The target is the bacterial nucleoid-associated protein E3V55_01005.

Target sequence: MKFDIDNILQQAQKMQSQLEKVQKELEEVEVEGSAGGGMVTVKVNGKQELTAIKIEPEVLSEDVEMLEDLVLAAINQAISRSKQSAEEHMQKVTGGLMGNLPGGMKMPFPGS

Starting antibody Fv, numbered sequentially along each chain: VH: EVQLQQSGPELVKPGASVKMSCKASGYDPGARIWHWVKQKPGQGLEWIGYINLGKGDTKYNEKFKGKATLTSDKSSSTAYMELSSLTSEDSAVYYCARGALLQYWGQGTLVTVSA VL: DIVMTQSPATLSVTPGDRVSLSCRASQSIFRELHWYRQKSHESPRLLIKYASKLASGIPSRFSGSGSGSDFTLSINSVEPEDVGVYYCQNSVNSPLTFGSGTKLEIK

Co-folded model of the target and the binder:
Amino acid sequence: MKFDIDNILQQAQKMQSQLEKVQKELEEVEVEGSAGGGMVTVKVNGKQELTAIKIEPEVLSEDVEMLEDLVLAAINQAISRSKQSAEEHMQKVTGGLMGNLPGGMKMPFPGS
Amino acid sequence: EVQLQQSGPELVKPGASVKMSCKASGYDPGARIWHWVKQKPGQGLEWIGYINLGKGDTKYNEKFKGKATLTSDKSSSTAYMELSSLTSEDSAVYYCARGALLQYWGQGTLVTVSA
Amino acid sequence: DIVMTQSPATLSVTPGDRVSLSCRASQSIFRELHWYRQKSHESPRLLIKYASKLASGIPSRFSGSGSGSDFTLSINSVEPEDVGVYYCQNSVNSPLTFGSGTKLEIK
Repeated sequence: MKFDIDNILQQAQKMQSQLEKVQKELEEVEVEGSAGGGMVTVKVNGKQELTAIKIEPEVLSEDVEMLEDLVLAAINQAISRSKQSAEEHMQKVTGGLMGNLPGGMKMPFPGS
Repeated sequence: EVQLQQSGPELVKPGASVKMSCKASGYDPGARIWHWVKQKPGQGLEWIGYINLGKGDTKYNEKFKGKATLTSDKSSSTAYMELSSLTSEDSAVYYCARGALLQYWGQGTLVTVSA
Repeated sequence: DIVMTQSPATLSVTPGDRVSLSCRASQSIFRELHWYRQKSHESPRLLIKYASKLASGIPSRFSGSGSGSDFTLSINSVEPEDVGVYYCQNSVNSPLTFGSGTKLEIK
């Protein structure tokens, strides 16, 4: 009983450590979104944190509603790509750890 | 008004590469985004990508990654496109267009790929 | 990729007619829709930007309307010089995509 619980806890701690490493690695990933034929470009890291925005000067001849639309489009594109990158990294971590569980047991994760 | 002059027509063999140019002259309102567009005979328009002449940043239509390479020479206000590993599917007129909304167009460069 | 669908494929008209050309996007592109005309043996020319704004030097007989996914280019009174192929184009996201075109002919 205690021995089985200790093995499960050690695997959970290893999984948590791997997830923390992946989270830190995601900060180093950079993805880009763009809109308006390059008038607006946005960079986002793998944790969906905006890191840069670049607006071409020619957009200044348009009204503010057009600029707002372009910024939203570029951000949404960048966030979508960031989510895909994070999902791919998580699948690699989860897939590897699931193979280590005895008898195909699900990992006991407290909380979400 | 800015005028875009593209290089002349090209007749090339399959498997070869071709590099074409697009040079701006006249008044320059400062738009840095230069697009390339493909048009096969009797067909519609297909966006290849753009280059930001100021920084050299590029964006490609995924369909043309590995086929087209965009470069520029800021000092001469010239953009270049190289097409590699040519096939008959690459026979088309290739336009450059300047401005994020493709406001200014060159006259086009005809590329013919023939055995 | 956002698919731009134009209709009709060909439109035959008499000078002086009022005409409307349709463009539909496969998803909302807000007002990020631009119209070009390509005359025979020429490069395309920007007519309308952002669905409804006339480009510089374009006659007032041209107008555009629409937002979201359905757009219309109108010519109030067609002139013989308006013959050509009309393309709509999405600029909201990469890749930029063009419609298949509507050919305008004079009867």

The structures here are models, and every effect on binding is a prediction computed from them, never a measurement.

The first round made H:R32->N (H: and L: mark the antibody's heavy and light chains; unprefixed residues are the target's). This CDR-H1 arginine had formed a salt bridge with E56 and rested against P57. Predicted affinity increased greatly, and the mutant became the incumbent, the best design so far. The asparagine made a backbone hydrogen bond to E58, and the antibody shifted, bringing H:W47 against G37 and H:Y50 against M39. Removing the long side chain probably allowed a better overall fit.

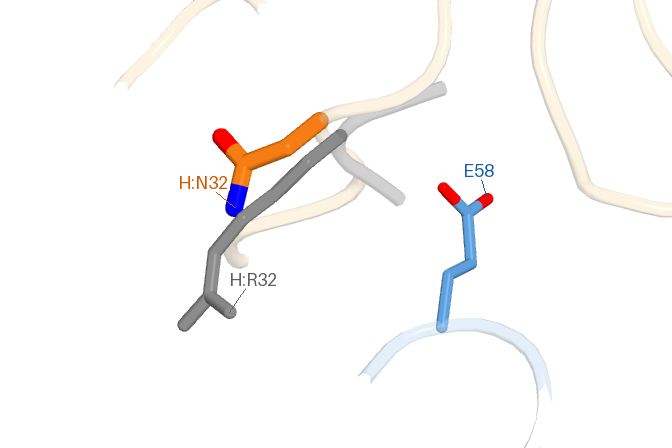
H:R32->N near E58, with the old binder laid onto the new pose, the old side chain gray, the new one orange and the target blue. Each close-up shows one of several predicted models, with close polar atoms joined by dashes; only those that persist from model to model count as bonds in the text.

Next came L:F30->T/L:E32->L in CDR-L1. The phenylalanine had lain against D69, while the glutamate touched M66 and crowded the like-charged D69. The pair was predicted to bind better and was carried forward. L:T30 hydrogen-bonded to D69, and L:L32 nestled against M66, D69 and L70. The pose moved again, with H:N32 now bonding to E56. Trading a repelled charge for hydrophobic contact plausibly helped, though the mutations were not separated.

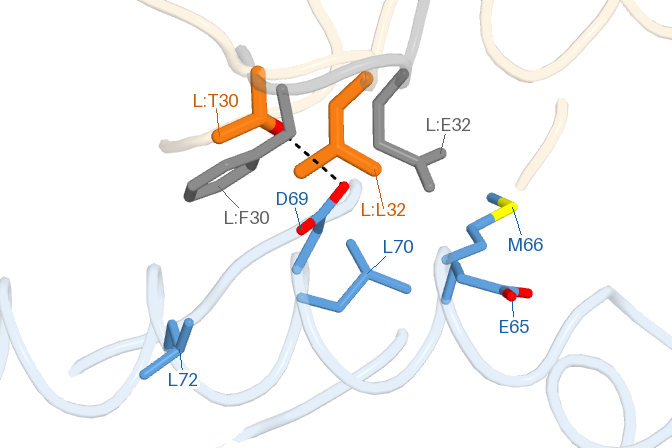
L:F30->T/L:E32->L beside M66, D69 and L70.

H:K55->D reversed a CDR-H2 charge that sat close to the similarly positive K54. Predicted affinity was essentially unchanged, so the incumbent stayed. The aspartate did form a salt bridge with K54, but exposed ion pairs often gain little over contact with water.

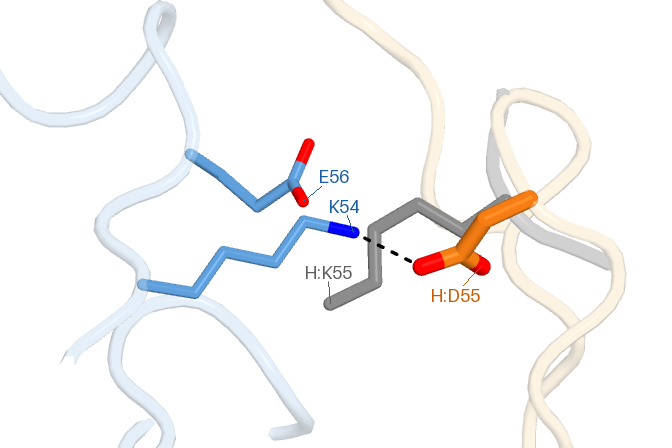
H:K55->D with K54 and E56.

Round four tried H:G99->A/L:Y50->F. The CDR-H3 glycine had only grazed E58, whereas the CDR-L2 tyrosine lay along a target helix, hydrogen-bonding to D69 and the backbone of E65 and M66. By the model, this design was less likely to bind, and it was dropped. The alanine remained peripheral, and the phenylalanine touched M39, E62 and M66 without those bonds. The missing hydroxyl is the likelier culprit, although both mutations may have contributed.

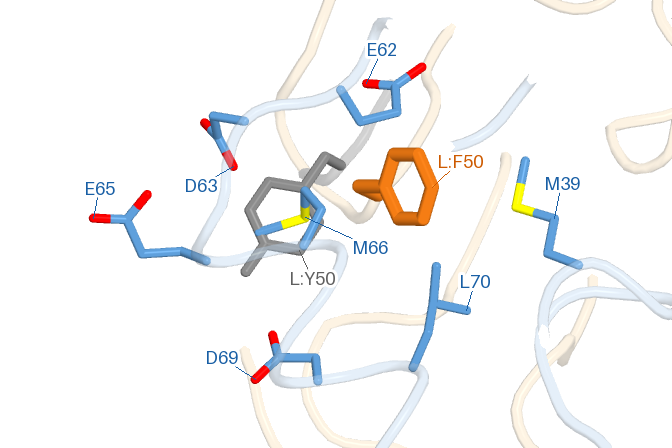
L:Y50->F among M39, E62, E65, M66 and D69.

H:I33->L altered a CDR-H1 side chain lying over G38, M39 and E56. The swap was predicted to be tolerated, without displacing the incumbent. Leucine covered the same residues, suggesting that either branching pattern suits this patch.

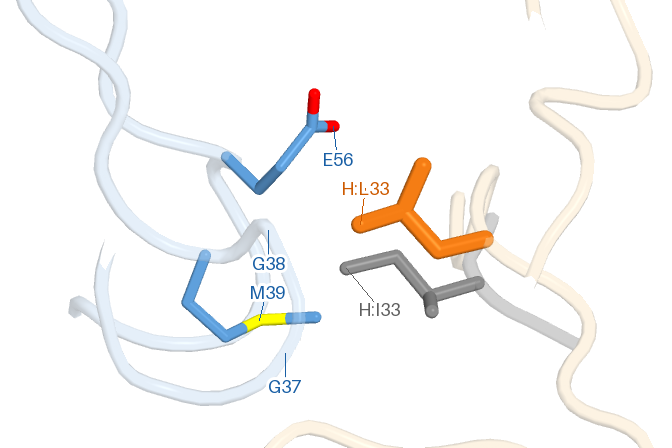
H:I33->L over G38, M39 and E56.

In L:R31->K/L:S91->G, the arginine had been at the fringe of D69, and the CDR-L3 serine had shared a backbone hydrogen bond with G36. The design was predicted to bind about as well and was not kept. Lysine stayed marginal and glycine lost the bond, so that bond alone may not have been decisive.

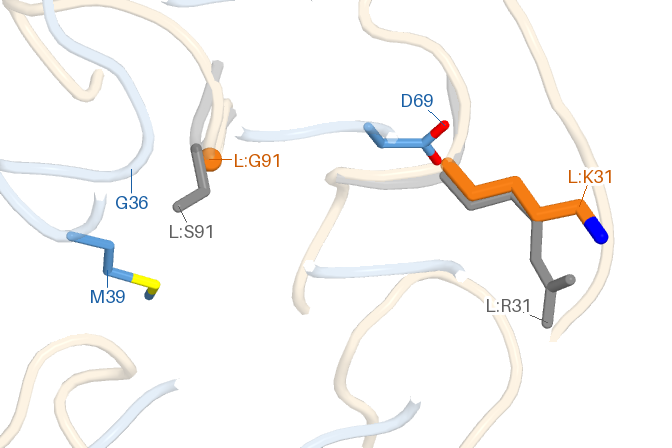
L:R31->K/L:S91->G with G36, M39 and D69.

Round seven combined H:G30->S/H:H35->F/L:R31->V. The histidine had rested on G37, while the glycine and arginine merely brushed E58 and D69, respectively. Predicted affinity decreased, and the incumbent held. The serine gained contacts with P57 and E58, the phenylalanine reached M39, and the valine stayed peripheral. However, hydrogen bonds from H:Q103, L:T30 and L:Y50 were lost. A larger ring against the glycine-rich loop may have disturbed the fit, but no mutation was isolated.

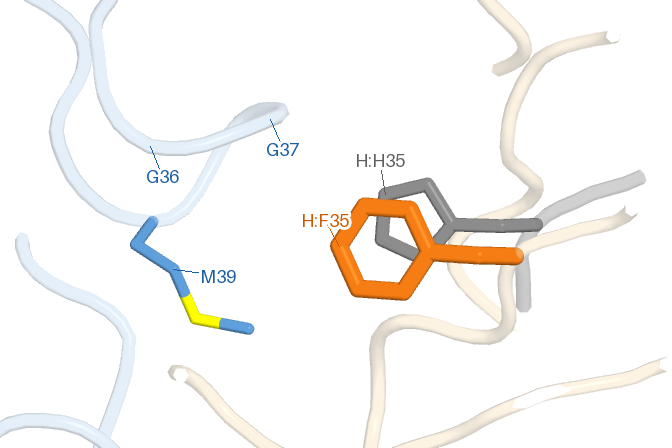
H:H35->F against G36, G37 and M39.

H:K55->R/L:T30->I changed the lysine near K54 and the threonine bonded to D69. Predicted binding hardly moved, and neither mutation was retained. Arginine paired with E56, while isoleucine touched D69 without a hydrogen bond. Either these effects offset each other or both were small.

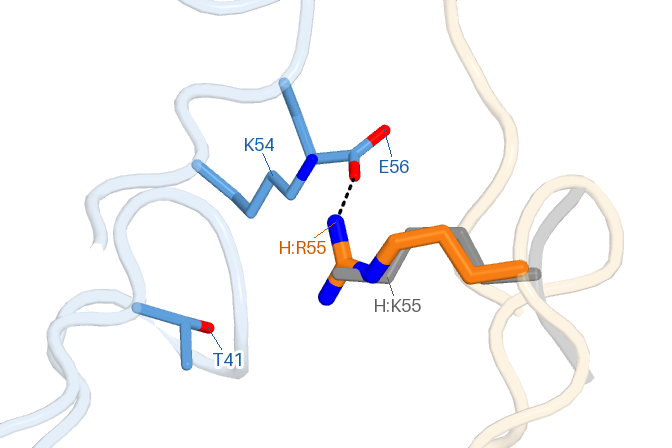
H:K55->R with T41, K54 and E56.

H:Y50->I/L:L96->I addressed the glycine-rich loop, where the tyrosine had covered G37 and G38 and the CDR-L3 leucine had met G37. The model rated binding about equally likely, leaving the incumbent in place. H:I50 largely withdrew from the loop, while L:I96 kept its contact. New heavy-chain contacts with E58, V59 and E62 may have compensated.

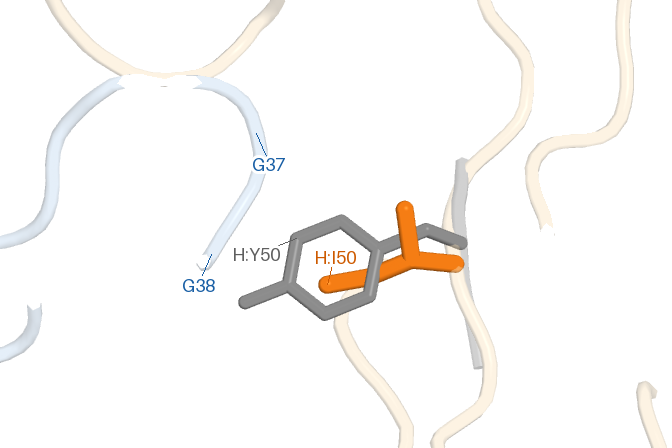
H:Y50->I near G37 and G38.

Round ten introduced H:K59->N/L:T30->H/L:K53->Y. In that order, the old residues had sat near the like-charged R81, hydrogen-bonded to D69 and formed a salt bridge with D63. The combination was predicted to be neutral and was set aside. The asparagine made no lasting contact, the histidine leaned on D69, and the tyrosine hydrogen-bonded to D63. A neutral donor could apparently stand in for the charge there.

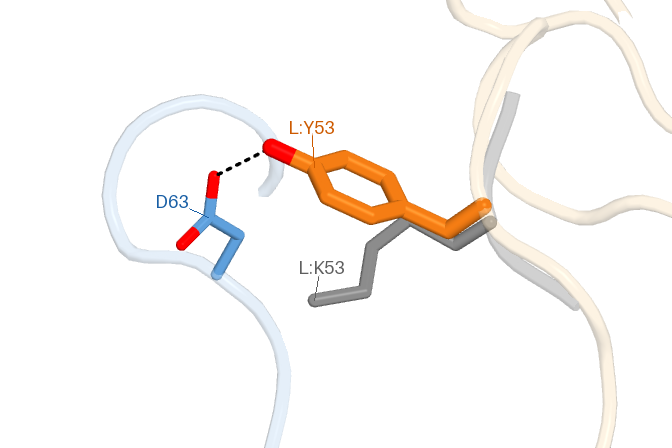
L:K53->Y beside D63.

Then came H:G30->A/H:N32->I/H:L101->V, replacing the glycine at the edge of E58, the asparagine bonded to E56 and a CDR-H3 leucine touching M66. Predicted affinity stayed level, as did the incumbent. Alanine remained marginal, valine still reached M66, and isoleucine gave up the E56 bond. This suggests that the first round's gain owed more to losing arginine than to asparagine's own bonding.

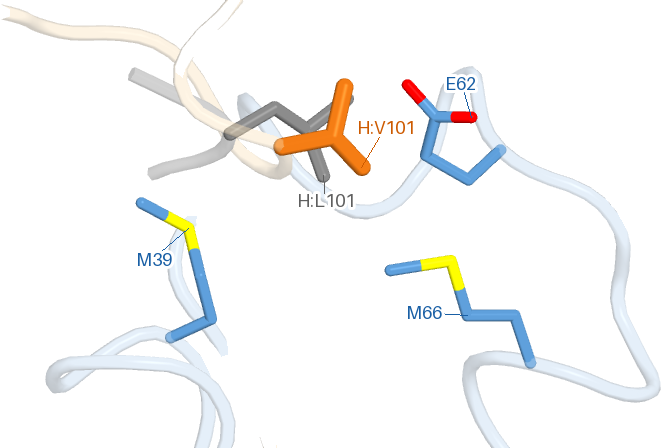
H:L101->V with M39, E62 and M66.

H:A100->G/L:S91->N/L:S94->L changed both CDR3 loops. The alanine had touched M39 and E58, with a backbone bond to the latter; L:S91 had bonded to G36, and L:S94 had skimmed S34 and Q77. These mutations were predicted to be advantageous, giving a new incumbent. Both backbone bonds survived, L:N91 added close contact with G36, and L:L94 made only faint contact. A snugger fit around G36 is plausible, but the contacts do not clearly explain the gain.

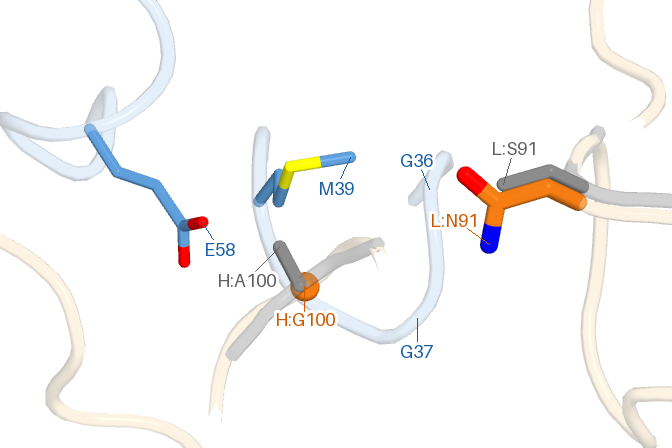
H:A100->G/L:S91->N with G36, G37, M39 and E58.

Round thirteen tested H:K55->D/L:V92->Y. By now the lysine was paired with E56, and the valine's backbone was bonded to G36. The design was predicted to bind no better or worse and was not adopted. Aspartate switched partners to K54, while tyrosine kept the backbone bond and reached A73. With both charges nearby on the target, H:55 seemingly could carry either.

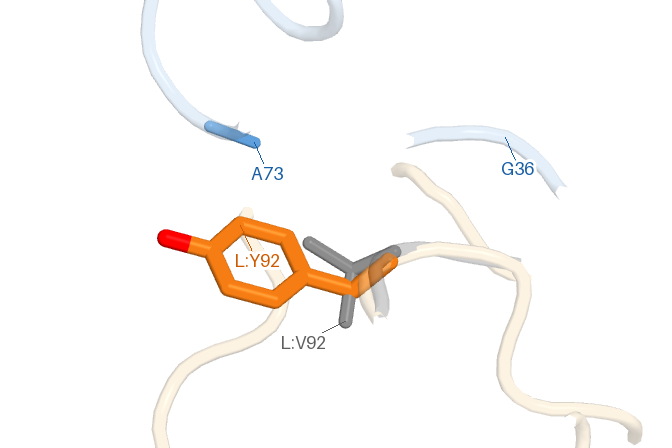
L:V92->Y with G36 and A73.

In H:I33->L/L:L33->F/L:V92->Y, the isoleucine had covered G38, M39 and E56, the leucine had no steady target contact, and the valine had bonded to G36. All three together were predicted to be tolerated, and the incumbent remained. H:L33 preserved the packing, L:F33 stayed clear of the target, and L:Y92 again reached A73, a contact that appeared to add little.

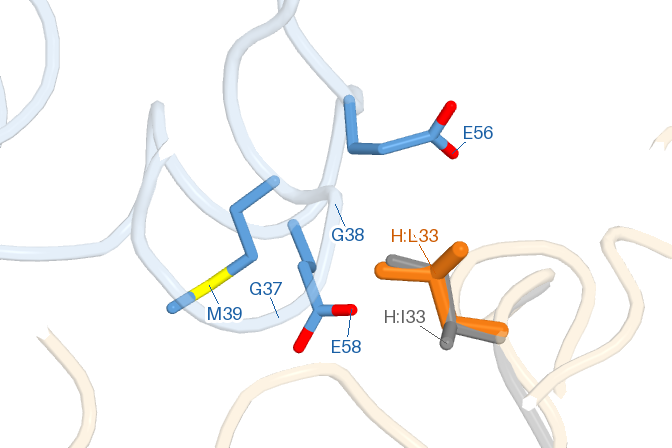
H:I33->L beside G38, M39, E56 and E58.

H:L101->F/L:R31->P/L:K53->V replaced the leucine on M66, the arginine loosely near E65 and D69, and the lysine paired with D63. The variant was predicted to bind worse and was discarded. Phenylalanine spread across M39, E62 and M66, proline stayed peripheral, and valine lost D63 altogether. The missing polar contact, the ring's bulk or proline's constraint on the loop could each be responsible.

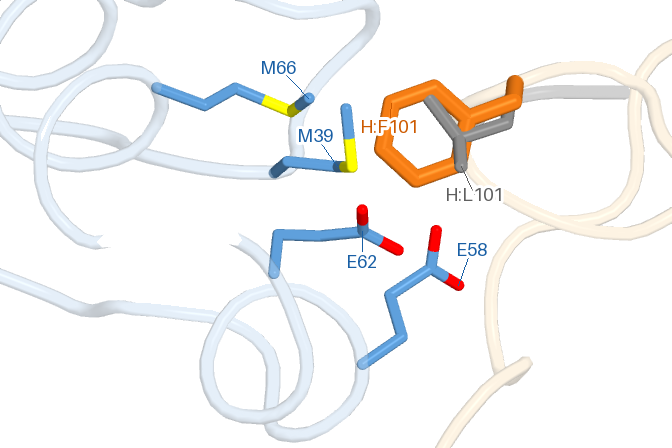
H:L101->F among M39, E58, E62 and M66.

Round sixteen made L:L32->E/L:S94's successor mutation, L:L94->R. L:L32 had been seated against M66, D69 and L70, while L:L94 only brushed S34 and G37. Predicted affinity fell sharply, and the incumbent stood. The glutamate lost the helix packing, and L:Y50 lost its hold on E65. Arginine bonded to the target's E32 and S34 but approached the positive R81. Returning an acid to a hydrophobic patch beside D69 probably did much of the damage, consistent with round two, though the arginine may share the blame.

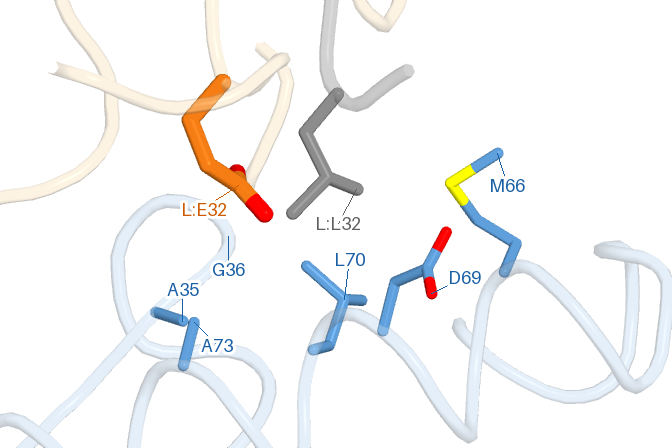
L:L32->E with G36, M66, D69 and L70.

The best design overall came from round twelve and was predicted to bind far better than the start. It carried H:R32->N/H:A100->G/L:F30->T/L:E32->L/L:S91->N/L:S94->L.

Final sequence: VH: EVQLQQSGPELVKPGASVKMSCKASGYDPGANIWHWVKQKPGQGLEWIGYINLGKGDTKYNEKFKGKATLTSDKSSSTAYMELSSLTSEDSAVYYCARGGLLQYWGQGTLVTVSA VL: DIVMTQSPATLSVTPGDRVSLSCRASQSITRLLHWYRQKSHESPRLLIKYASKLASGIPSRFSGSGSGSDFTLSINSVEPEDVGVYYCQNNVNLPLTFGSGTKLEIK

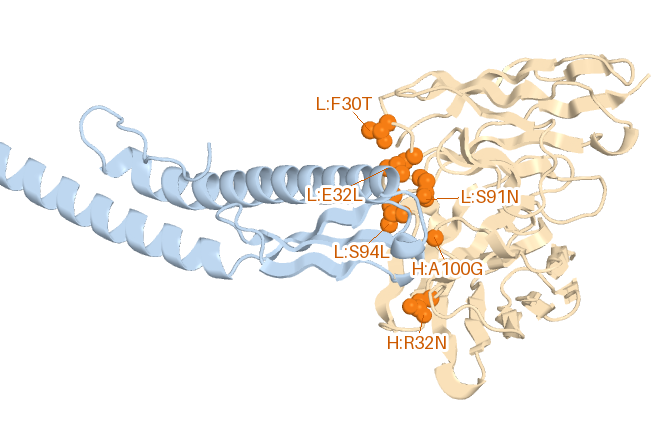
The final complex, with the target pale blue, the binder pale orange and side chains that differ from the start as orange spheres.

The predictions favor a binder that grips both the M66–L70 helix and the G36–G38 loop. On the helix, they favor leucine at L:32, a modest aliphatic residue at H:101, and tyrosine at L:50 with its hydroxyl available to D69. The glycine-rich loop suits backbone hydrogen bonds from L:N91 and L:V92, with packing from H:H35 and branched hydrophobic residues at H:33 and L:96. Along the acidic edge, the models favor a compact residue at H:32 near E56, glycine at H:100 beside E58, and a hydrogen-bond donor at L:53 for D63; charge at H:55 seems to matter little. They argue against arginine at H:32 and an acid at L:32. More tentatively, since these changes came with others, they disfavor phenylalanine at H:35, H:101 or L:50, and valine or proline at L:31.